A tyrosine, followed closely along the chain by two methionines, marks the binding site on this target, a VOC domain-containing protein from Halobacteriales. These residues belong to strands, and the site continues across the loop-rich amino-terminal segment. The binder is a helical miniprotein of 94 residues.

Target sequence: MSDFDSDHDIYPMPLFPQLTVSNVEESTAWYEALGFDVIYSMPVMAHVRYRKYADVMLVADRSEGDADAETTRGNGVAIYLTVEDEAIDDVAERAEETGADVVAPPHETGWNTRETTVRDPDGYELVFSERTETDRSFEDVMGSSDA

Starting binder sequence: GDEELEKMLEKVKKLKKEGGKESYIEAIKIAIEMIKEMMKRLKEEEDEDPKEKLRRYAMLADVMFFAQRILNNPENITKKDIEILIEKLESLLQ

Here is the predicted structure of the unmutated complex.
């Protein structure tokens, strides 16, 4: 109903992570192998999408000096992605099959989700999340229910 | 040739003259399609100096990012935004 124009792959993105990566072509292939669609790609920049409104921009490191030497990327940031039409177990399997770094295999959380964490080639962490199949609401998990 | 890209640029210019939110959004979408086509053509060029090819990719990326930024706030797209976009597209086509 409030869908933005569905005739075009490009839509407004009021929020999107922009990740500086060591090699855009390599990272684009990695994200595609993990299940992202490639919207466009060039050596200096790529636009990849896990699902509608879950977009990531990959950009080349064009800063002066030795930016890659001893530089930590993504420290303190995790990108959460809610799965659609697949299970997080499927994501973890694809990650293992492609040789990706599965930092946390599928596990249950304390807030009614299952999660798995995969680290990309530059160290950025992606957390894939799904709701558990419990009968409890979020409020029941947090200790109250109004229903 | 460049005839298809020049026709697309003329459509962008016509939409700028028409004005209004819907025309500006359409102009930006056409511009993005132009940039995608230029990326495809650049990828297929075999005899170009790799350093010059990379510089041209950097120019395409800058214009693509500009187009996305103005599209990200569609209620506030101005005629000036479209004028700047056209100037950037013309620079890419020279």
């Amino acid at each position: 109903m409030s869908d933005f124009d569905s005739d075009h792959d490009i839509y407004p993105m009021p929020l999107f992570p922009q990740l500086t990566v060591s090699n855009v072509e390599e990272s684009t292939a990695w994200y595609e192998a993990l299940g992202f669609d490639v919207i466009y790609s060039m050596p200096v920049m790529a636009h990849v999408r896990y699902r509608k409104y879950a977009d990531v921009m990959l950009v080349a490191d064009r800063s002066e000096g030795d930016a890659d030497a001893e530089t930590t990327r993504g420290n303190g940031v995790a990108i959460y992605l809610t799965v659609e039409d697949e299970a997080i177990d499927d994501v973890a399997e694809r990650a293992e099959e492609t040789g990706a770094d599965v930092v946390a295999p599928p596990h249950e959380t304390g807030w009614n989700t299952r999660e798995t964490t995969v680290r990309d080639p530059d160290g950025y962490e992606l957390v894939f999340s799904e709701r558990t199949e419990t009968d409890r609401s979020f409020e029941d998990v947090m200790g109250s229910s109004d229903a | 040739g460049d005839e298809e890209l020049e026709k697309m640029l003329e459509k962008v210019k016509k939409l700028k003259k028409e004005g209004g939110k819907e025309s500006y959004i359409e102009a930006i979408k056409i511009a993005i399609e132009m940039i995608k086509e230029m990326m495809k053509r650049l990828k297929e060029e075999e005899d170009e100096d790799p350093k010059e090819k990379l510089r041209r990719y950097a120019m395409l990326a800058d214009v693509m990012f500009f187009a996305q930024r103005i599209l990200n706030n569609p209620e506030n797209i101005t005629k000036k935004d479209i004028e700047i976009l056209i100037e950037k597209l013309e620079s890419l086509l020279q």

Every structure and every shift in binding described here comes from computation, without experimental confirmation.

In the starting complex, the binder's second helix places Ile32 against the target's Ile10, Glu33 against His8, and Met39 against Tyr40 and Met42. Its third helix runs from the target's Val44, past Met42 and Met45, to the stretch between Tyr11 and Phe16. Substitutions always refer to the binder, and each variant is made from and compared with the current lead, initially the starting design.

Changing leucine 54 to alanine, in the third helix, is predicted to be harmless. The leucine rests on the target's Val44, whereas alanine keeps no steady contact; elsewhere, the binder's Gln68 picks up the target's Phe16. The Val44 contact appears dispensable, but the substitution offers no advantage and is not kept.

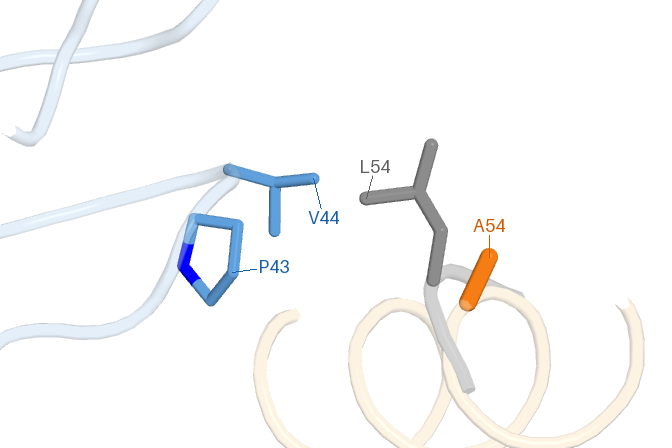
Leucine 54 to alanine beside the target's Pro43 and Val44, with the old side chain in gray, the new one in orange and target residues in blue. Here and below, any dashes link polar atoms that lie close in one sampled model; the text counts only contacts that most of the models share.

With asparagine 72 changed to isoleucine, predicted binding is much weaker. The asparagine, late in the third helix, lies against the target's Met13 and hydrogen-bonds to its backbone. Isoleucine has no polar side-chain group and only grazes Pro12 and Met13. The binder's Gln68 also loses its hold on Tyr11 and Met13 and bonds to Tyr40 instead, which suggests that the two amides work together to position this loop.

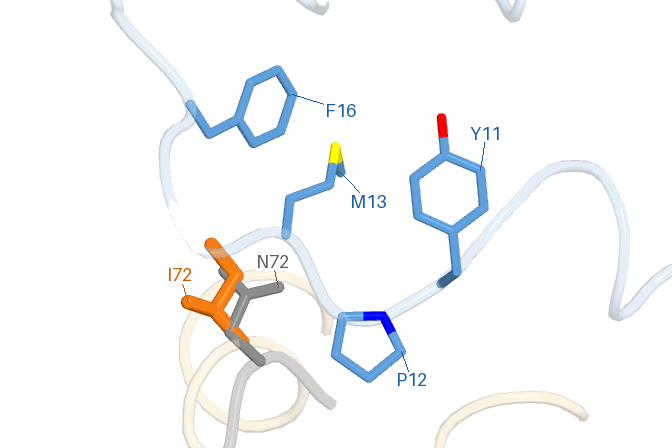
Asparagine 72 to isoleucine, with the target's Tyr11, Pro12, Met13 and Phe16.

A variant combining methionine 64 to phenylalanine with glutamine 68 to glutamate underperforms severely in silico. In the current lead, Met64 packs against the target's Tyr40 and Met45, and Gln68 hydrogen-bonds to the Tyr11 backbone. The variant cannot be placed reliably on the target, so its contacts are unknown. A rigid ring may fit poorly, or the loss of the amide's hydrogen-bond donor may matter; the two effects cannot be separated.

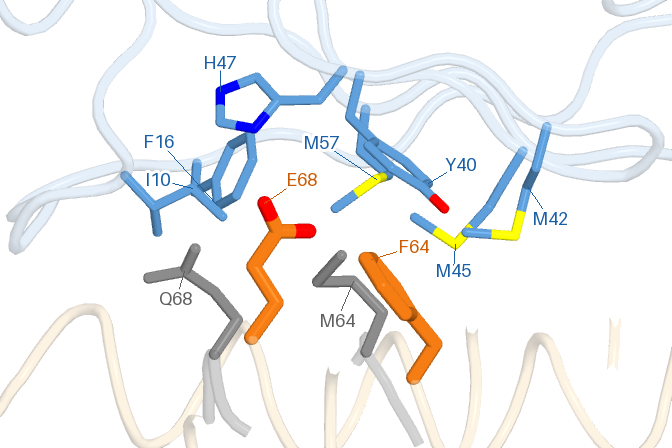
Methionine 64 to phenylalanine and glutamine 68 to glutamate, with target residues including Phe16, Tyr40 and Met45.

When lysine 29 to asparagine is paired with tyrosine 57 to leucine, computed binding goes down sharply. In the second helix, Lys29 only brushes the target's Phe4, while asparagine gains a hydrogen bond to His8. In the third, Tyr57 covers the target's Met42 and Pro43, and leucine retains only Pro43. The lost methionine contact is a plausible cause, although the pair does not isolate it.

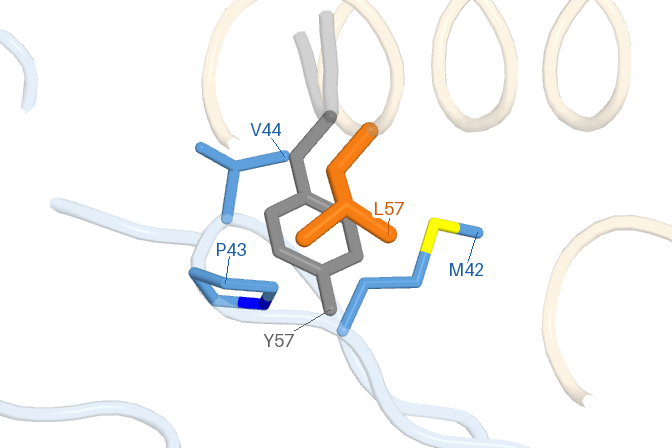
Tyrosine 57 to leucine, with the target's Met42, Pro43 and Val44.

Leucine 54 to phenylalanine leaves predicted binding about the same. The ring sits on the target's Val44 as the leucine does and finds no additional partner. Since both a smaller and a larger side chain are tolerated, this position seems peripheral, and leucine stays.

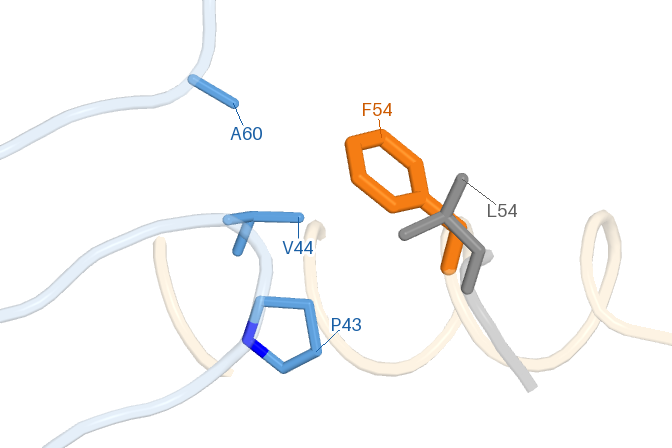
Leucine 54 to phenylalanine near the target's Pro43, Val44 and Ala60.

Aspartate 62 to glutamate is likewise neutral in silico. Neither acid holds a steady contact with the target from this point on the third helix. The extra methylene preserves the charge without securing a partner, and the current lead is unchanged.

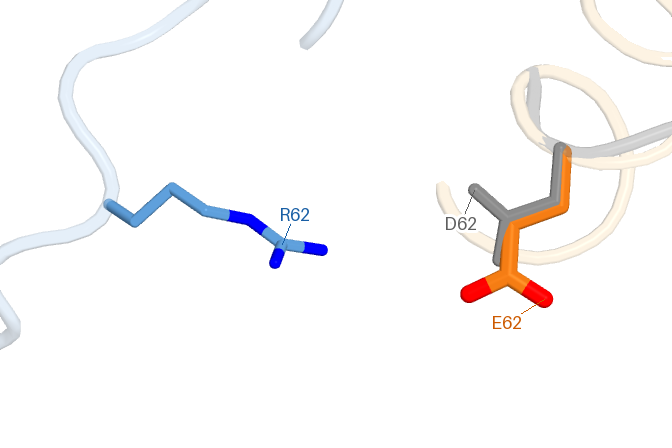
Aspartate 62 to glutamate, with the target's Arg62.

The variant carrying alanine 61 to leucine and phenylalanine 65 to leucine is predicted to bind more weakly. Originally, Ala61 fits against the target's Met42 and Met45, and Phe65 against Phe16. The binder now docks differently, with Leu61 on Ile10 and Leu65 on Ile10, Tyr11 and Pro12. There may be too little room for leucine beside the methionines, though removing the aromatic ring could equally contribute.

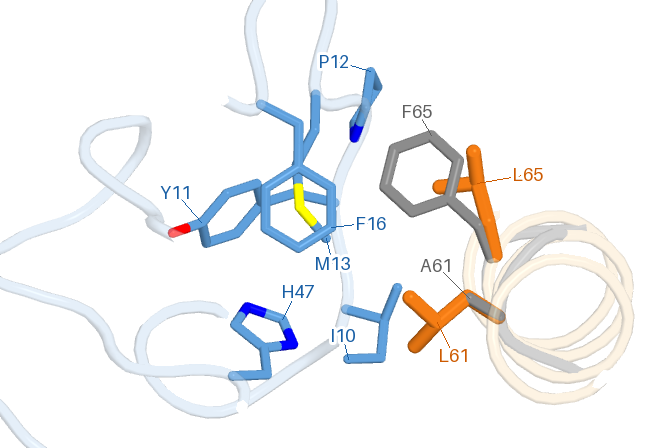
Alanine 61 to leucine and phenylalanine 65 to leucine, with the old binder laid onto the new pose near the target's Ile10, Tyr11, Pro12 and Phe16.

Tyrosine 57 to valine, made alone, is predicted to be harmful. Valine touches the target's Pro43 and Val44 but misses Met42, and a new contact between the binder's Lys36 and the target's Tyr40 does not compensate. Both aliphatic replacements at this position give up Met42, so the tyrosine's value probably lies in a ring broad enough to cover methionine and proline together.

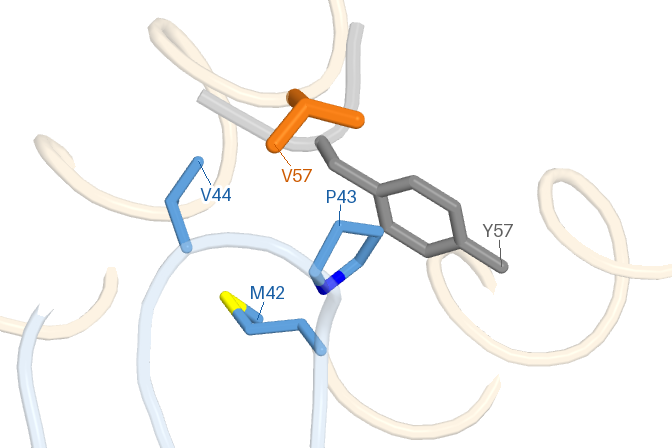
Tyrosine 57 to valine, with the target's Met42, Pro43 and Val44.

Predicted binding is far weaker with methionine 64 to asparagine and asparagine 72 to glutamine together. No dependable docking arrangement emerges. The first substitution puts a short polar group where methionine meets the target's Tyr40 and Met45, and the second lengthens the amide that bonds to the Met13 backbone. Either could be disruptive.

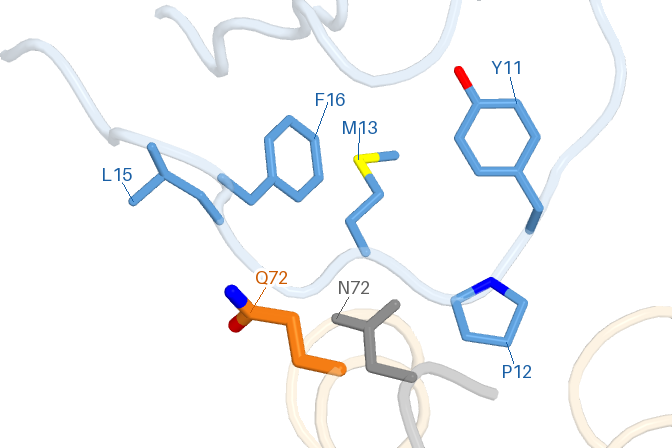
Asparagine 72 to glutamine beside the target's loop, including Pro12, Met13 and Phe16.

Alanine 58 to glutamate, in the third helix, outperforms the current lead in silico. Alanine makes only glancing contact with the target's Val44 and Arg62, and glutamate only with Val44. The binder's Gln68 gains Phe16, but that also occurs with alanine at position 54, without benefit. The contacts therefore do not explain the gain; longer-range attraction to the target's Arg62 is conceivable, although no salt bridge appears. This variant becomes the current lead.

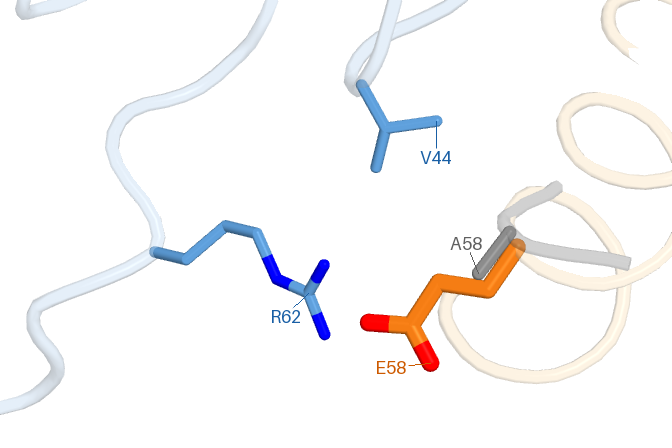
Alanine 58 to glutamate, with the target's Val44 and Arg62.

With glutamate 58 to lysine and proline 74 to glycine, computed binding goes down. Lysine skims the target's Val44 just as glutamate does, but with the opposite charge. Pro74, in the loop after the third helix, rests on the target's Pro12, and glycine loses that contact while presumably loosening the loop. The cost cannot be assigned to one substitution, and Glu58 and Pro74 both remain.

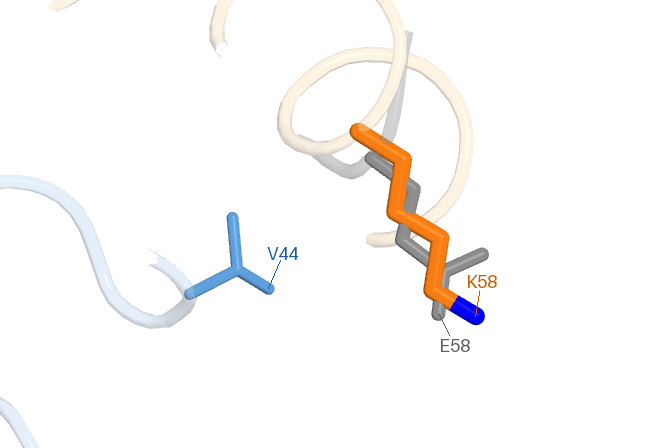
Glutamate 58 to lysine, with the target's Val44.

Two substitutions in the second helix, lysine 29 to isoleucine and lysine 36 to glutamate, make predicted binding stronger. Lys29 hardly engages the target's His8 and Ile10, and Lys36 hardly engages Asp9, Ile39 and Tyr40. Isoleucine now packs against Ile10, a natural hydrophobic match, and glutamate hydrogen-bonds to His8. The binder's Glu33 also meets Ile10, while Leu5 and Met8 of the first helix reach the target's Phe4. Removing two positive charges may further suit this acidic segment. The credit belongs to the pair, which joins Glu58 in the current lead.

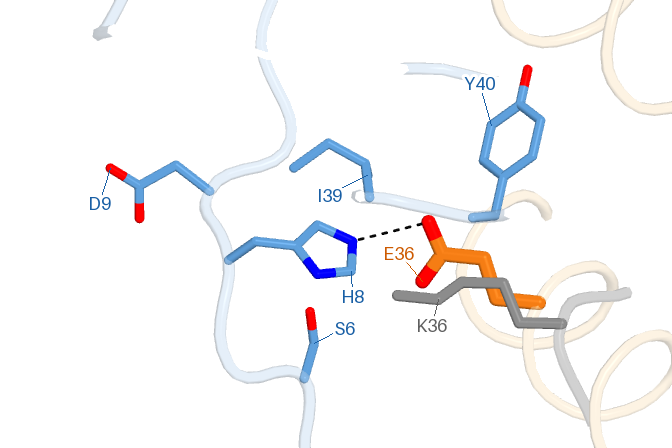
Lysine 36 to glutamate, with target residues including His8, Asp9, Ile39 and Tyr40.

Glutamine 68 to alanine is predicted to be very harmful. From the third helix, glutamine hydrogen-bonds to the target's Tyr11 backbone and lies against Met13 and Phe16; alanine manages only a faint contact with Met57. The binder shifts, and although its second helix makes new contacts with His8 and Tyr40, Leu5 and Met8 leave the target's Phe4. This single substitution suggests that Gln68 helps set the position of the whole binder.

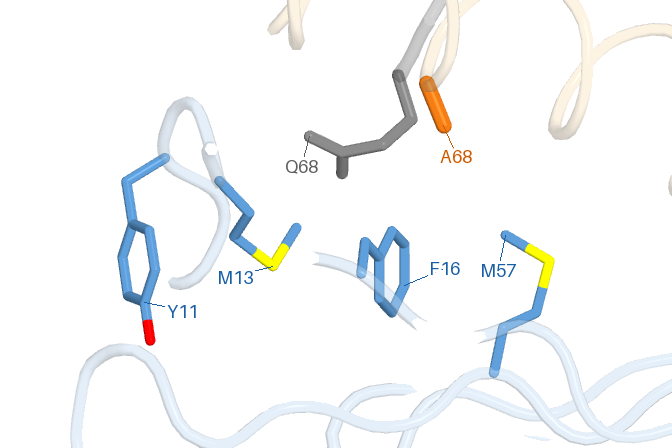
Glutamine 68 to alanine, with the target's Tyr11, Met13, Phe16 and Met57.

Computed binding also goes down steeply for methionine 64 to alanine. The methyl group scarcely reaches the target's Tyr40 and Met45, against which methionine packs. Contacts with the target's Phe4, Ile10 and Phe16 are lost elsewhere, as would be expected if this long hydrophobic side chain steadies the wider interface.

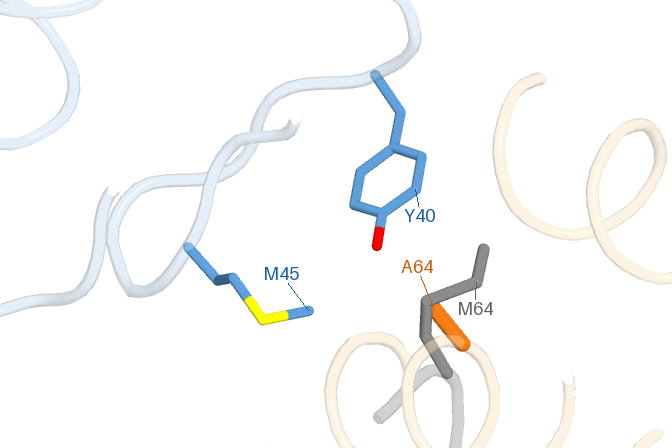
Methionine 64 to alanine, with the target's Tyr40 and Met45.

Reversing a charge in the first helix, glutamate 18 to lysine, has no appreciable effect on predicted binding. Neither side chain has a lasting contact with the target, which probably explains the indifference. The substitution is not carried forward.

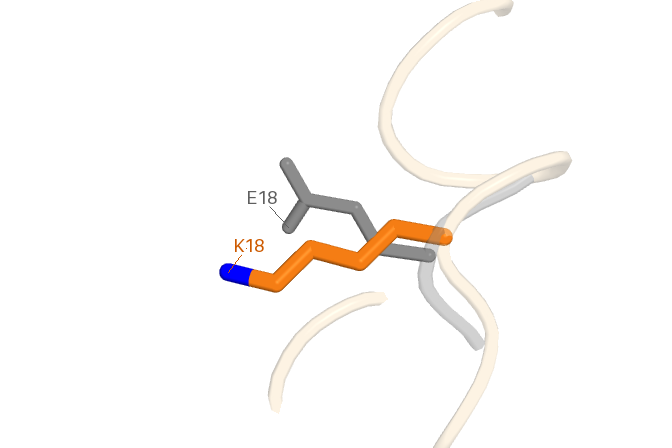
Glutamate 18 to lysine, with no target residue close enough to be drawn.

Methionine 64 to tyrosine underperforms in silico, though less severely than alanine. Tyrosine still packs against the target's Tyr40 and Met45 and even adds a hydrogen bond to His47, so the contacts alone do not account for the decline. A flexible, unbranched methionine may simply conform to this surface better than a rigid ring.

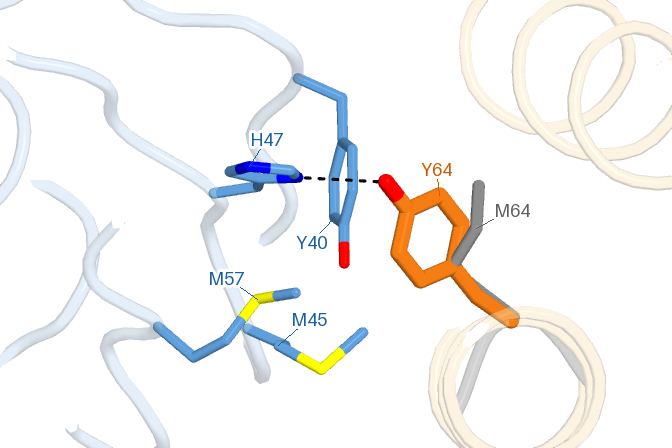
Methionine 64 to tyrosine, with the target's Tyr40, Met45, His47 and Met57.

With methionine 39 to phenylalanine and arginine 41 to tyrosine, both in the second helix, the binder is predicted to bind much more weakly. Met39 lies on the target's Tyr40 and Met42, whereas phenylalanine moves to Ser41, Met42 and Pro43. Arg41 only grazes the target's Phe4, and tyrosine holds no steady contact. A salt bridge forms between the binder's Asp62 and the target's Arg62, but Ala61 loses the target's Met42 and Leu5 loses Phe4. The ring may disturb packing around Met42, although neither substitution is tested alone.

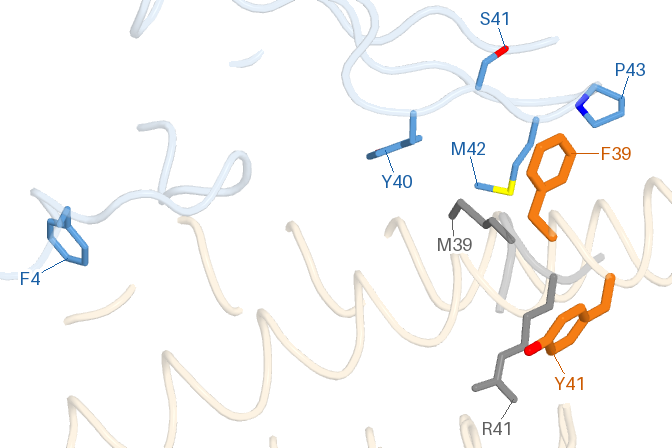
Methionine 39 to phenylalanine and arginine 41 to tyrosine, with the target's Phe4, Tyr40, Ser41, Met42 and Pro43.

The best design overall carries lysine 29 to isoleucine, lysine 36 to glutamate and alanine 58 to glutamate. It is predicted to bind more tightly than the starting design, and its interface is modelled with confidence.

Final binder sequence: GDEELEKMLEKVKKLKKEGGKESYIEAIIIAIEMIEEMMKRLKEEEDEDPKEKLRRYEMLADVMFFAQRILNNPENITKKDIEILIEKLESLLQ

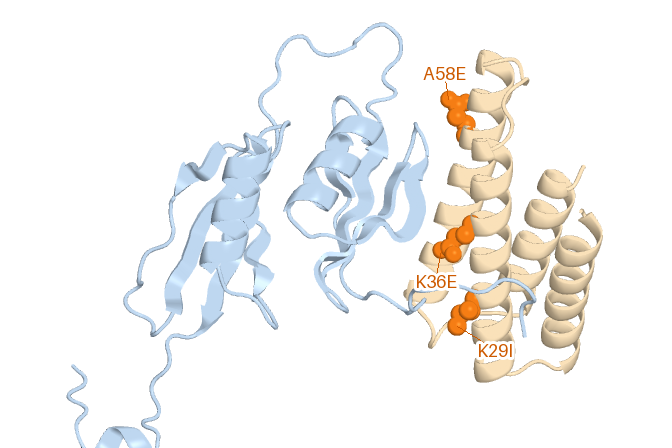
The final complex, with the target in pale blue, the binder in pale orange and the side chains that differ from the start as orange spheres.

The predictions favor a binder that holds two regions of this target at once. Over the target's Tyr40, Met42, Pro43 and Met45, they favor a flexible methionine at binder position 64 and a broad aromatic ring at 57. Met39 and the small Ala61 complete this hydrophobic patch, although they are tested only in pairs. Along the target's Tyr11 to Phe16, they favor amides that hydrogen-bond to the backbone, Gln68 and Asn72, with Phe65, Leu71 and Pro74 packing nearby.

At the margins, the computed preference is for glutamate at 58, and for a hydrophobic residue at 29 facing the target's Ile10 together with an acid at 36 facing His8. Binder positions 18, 54 and 62 tolerate the replacements tried. The predictions argue against shrinking Tyr57 or Met64, placing a ring at 64, or removing either backbone-binding amide, even when the replacement brings a new contact of its own.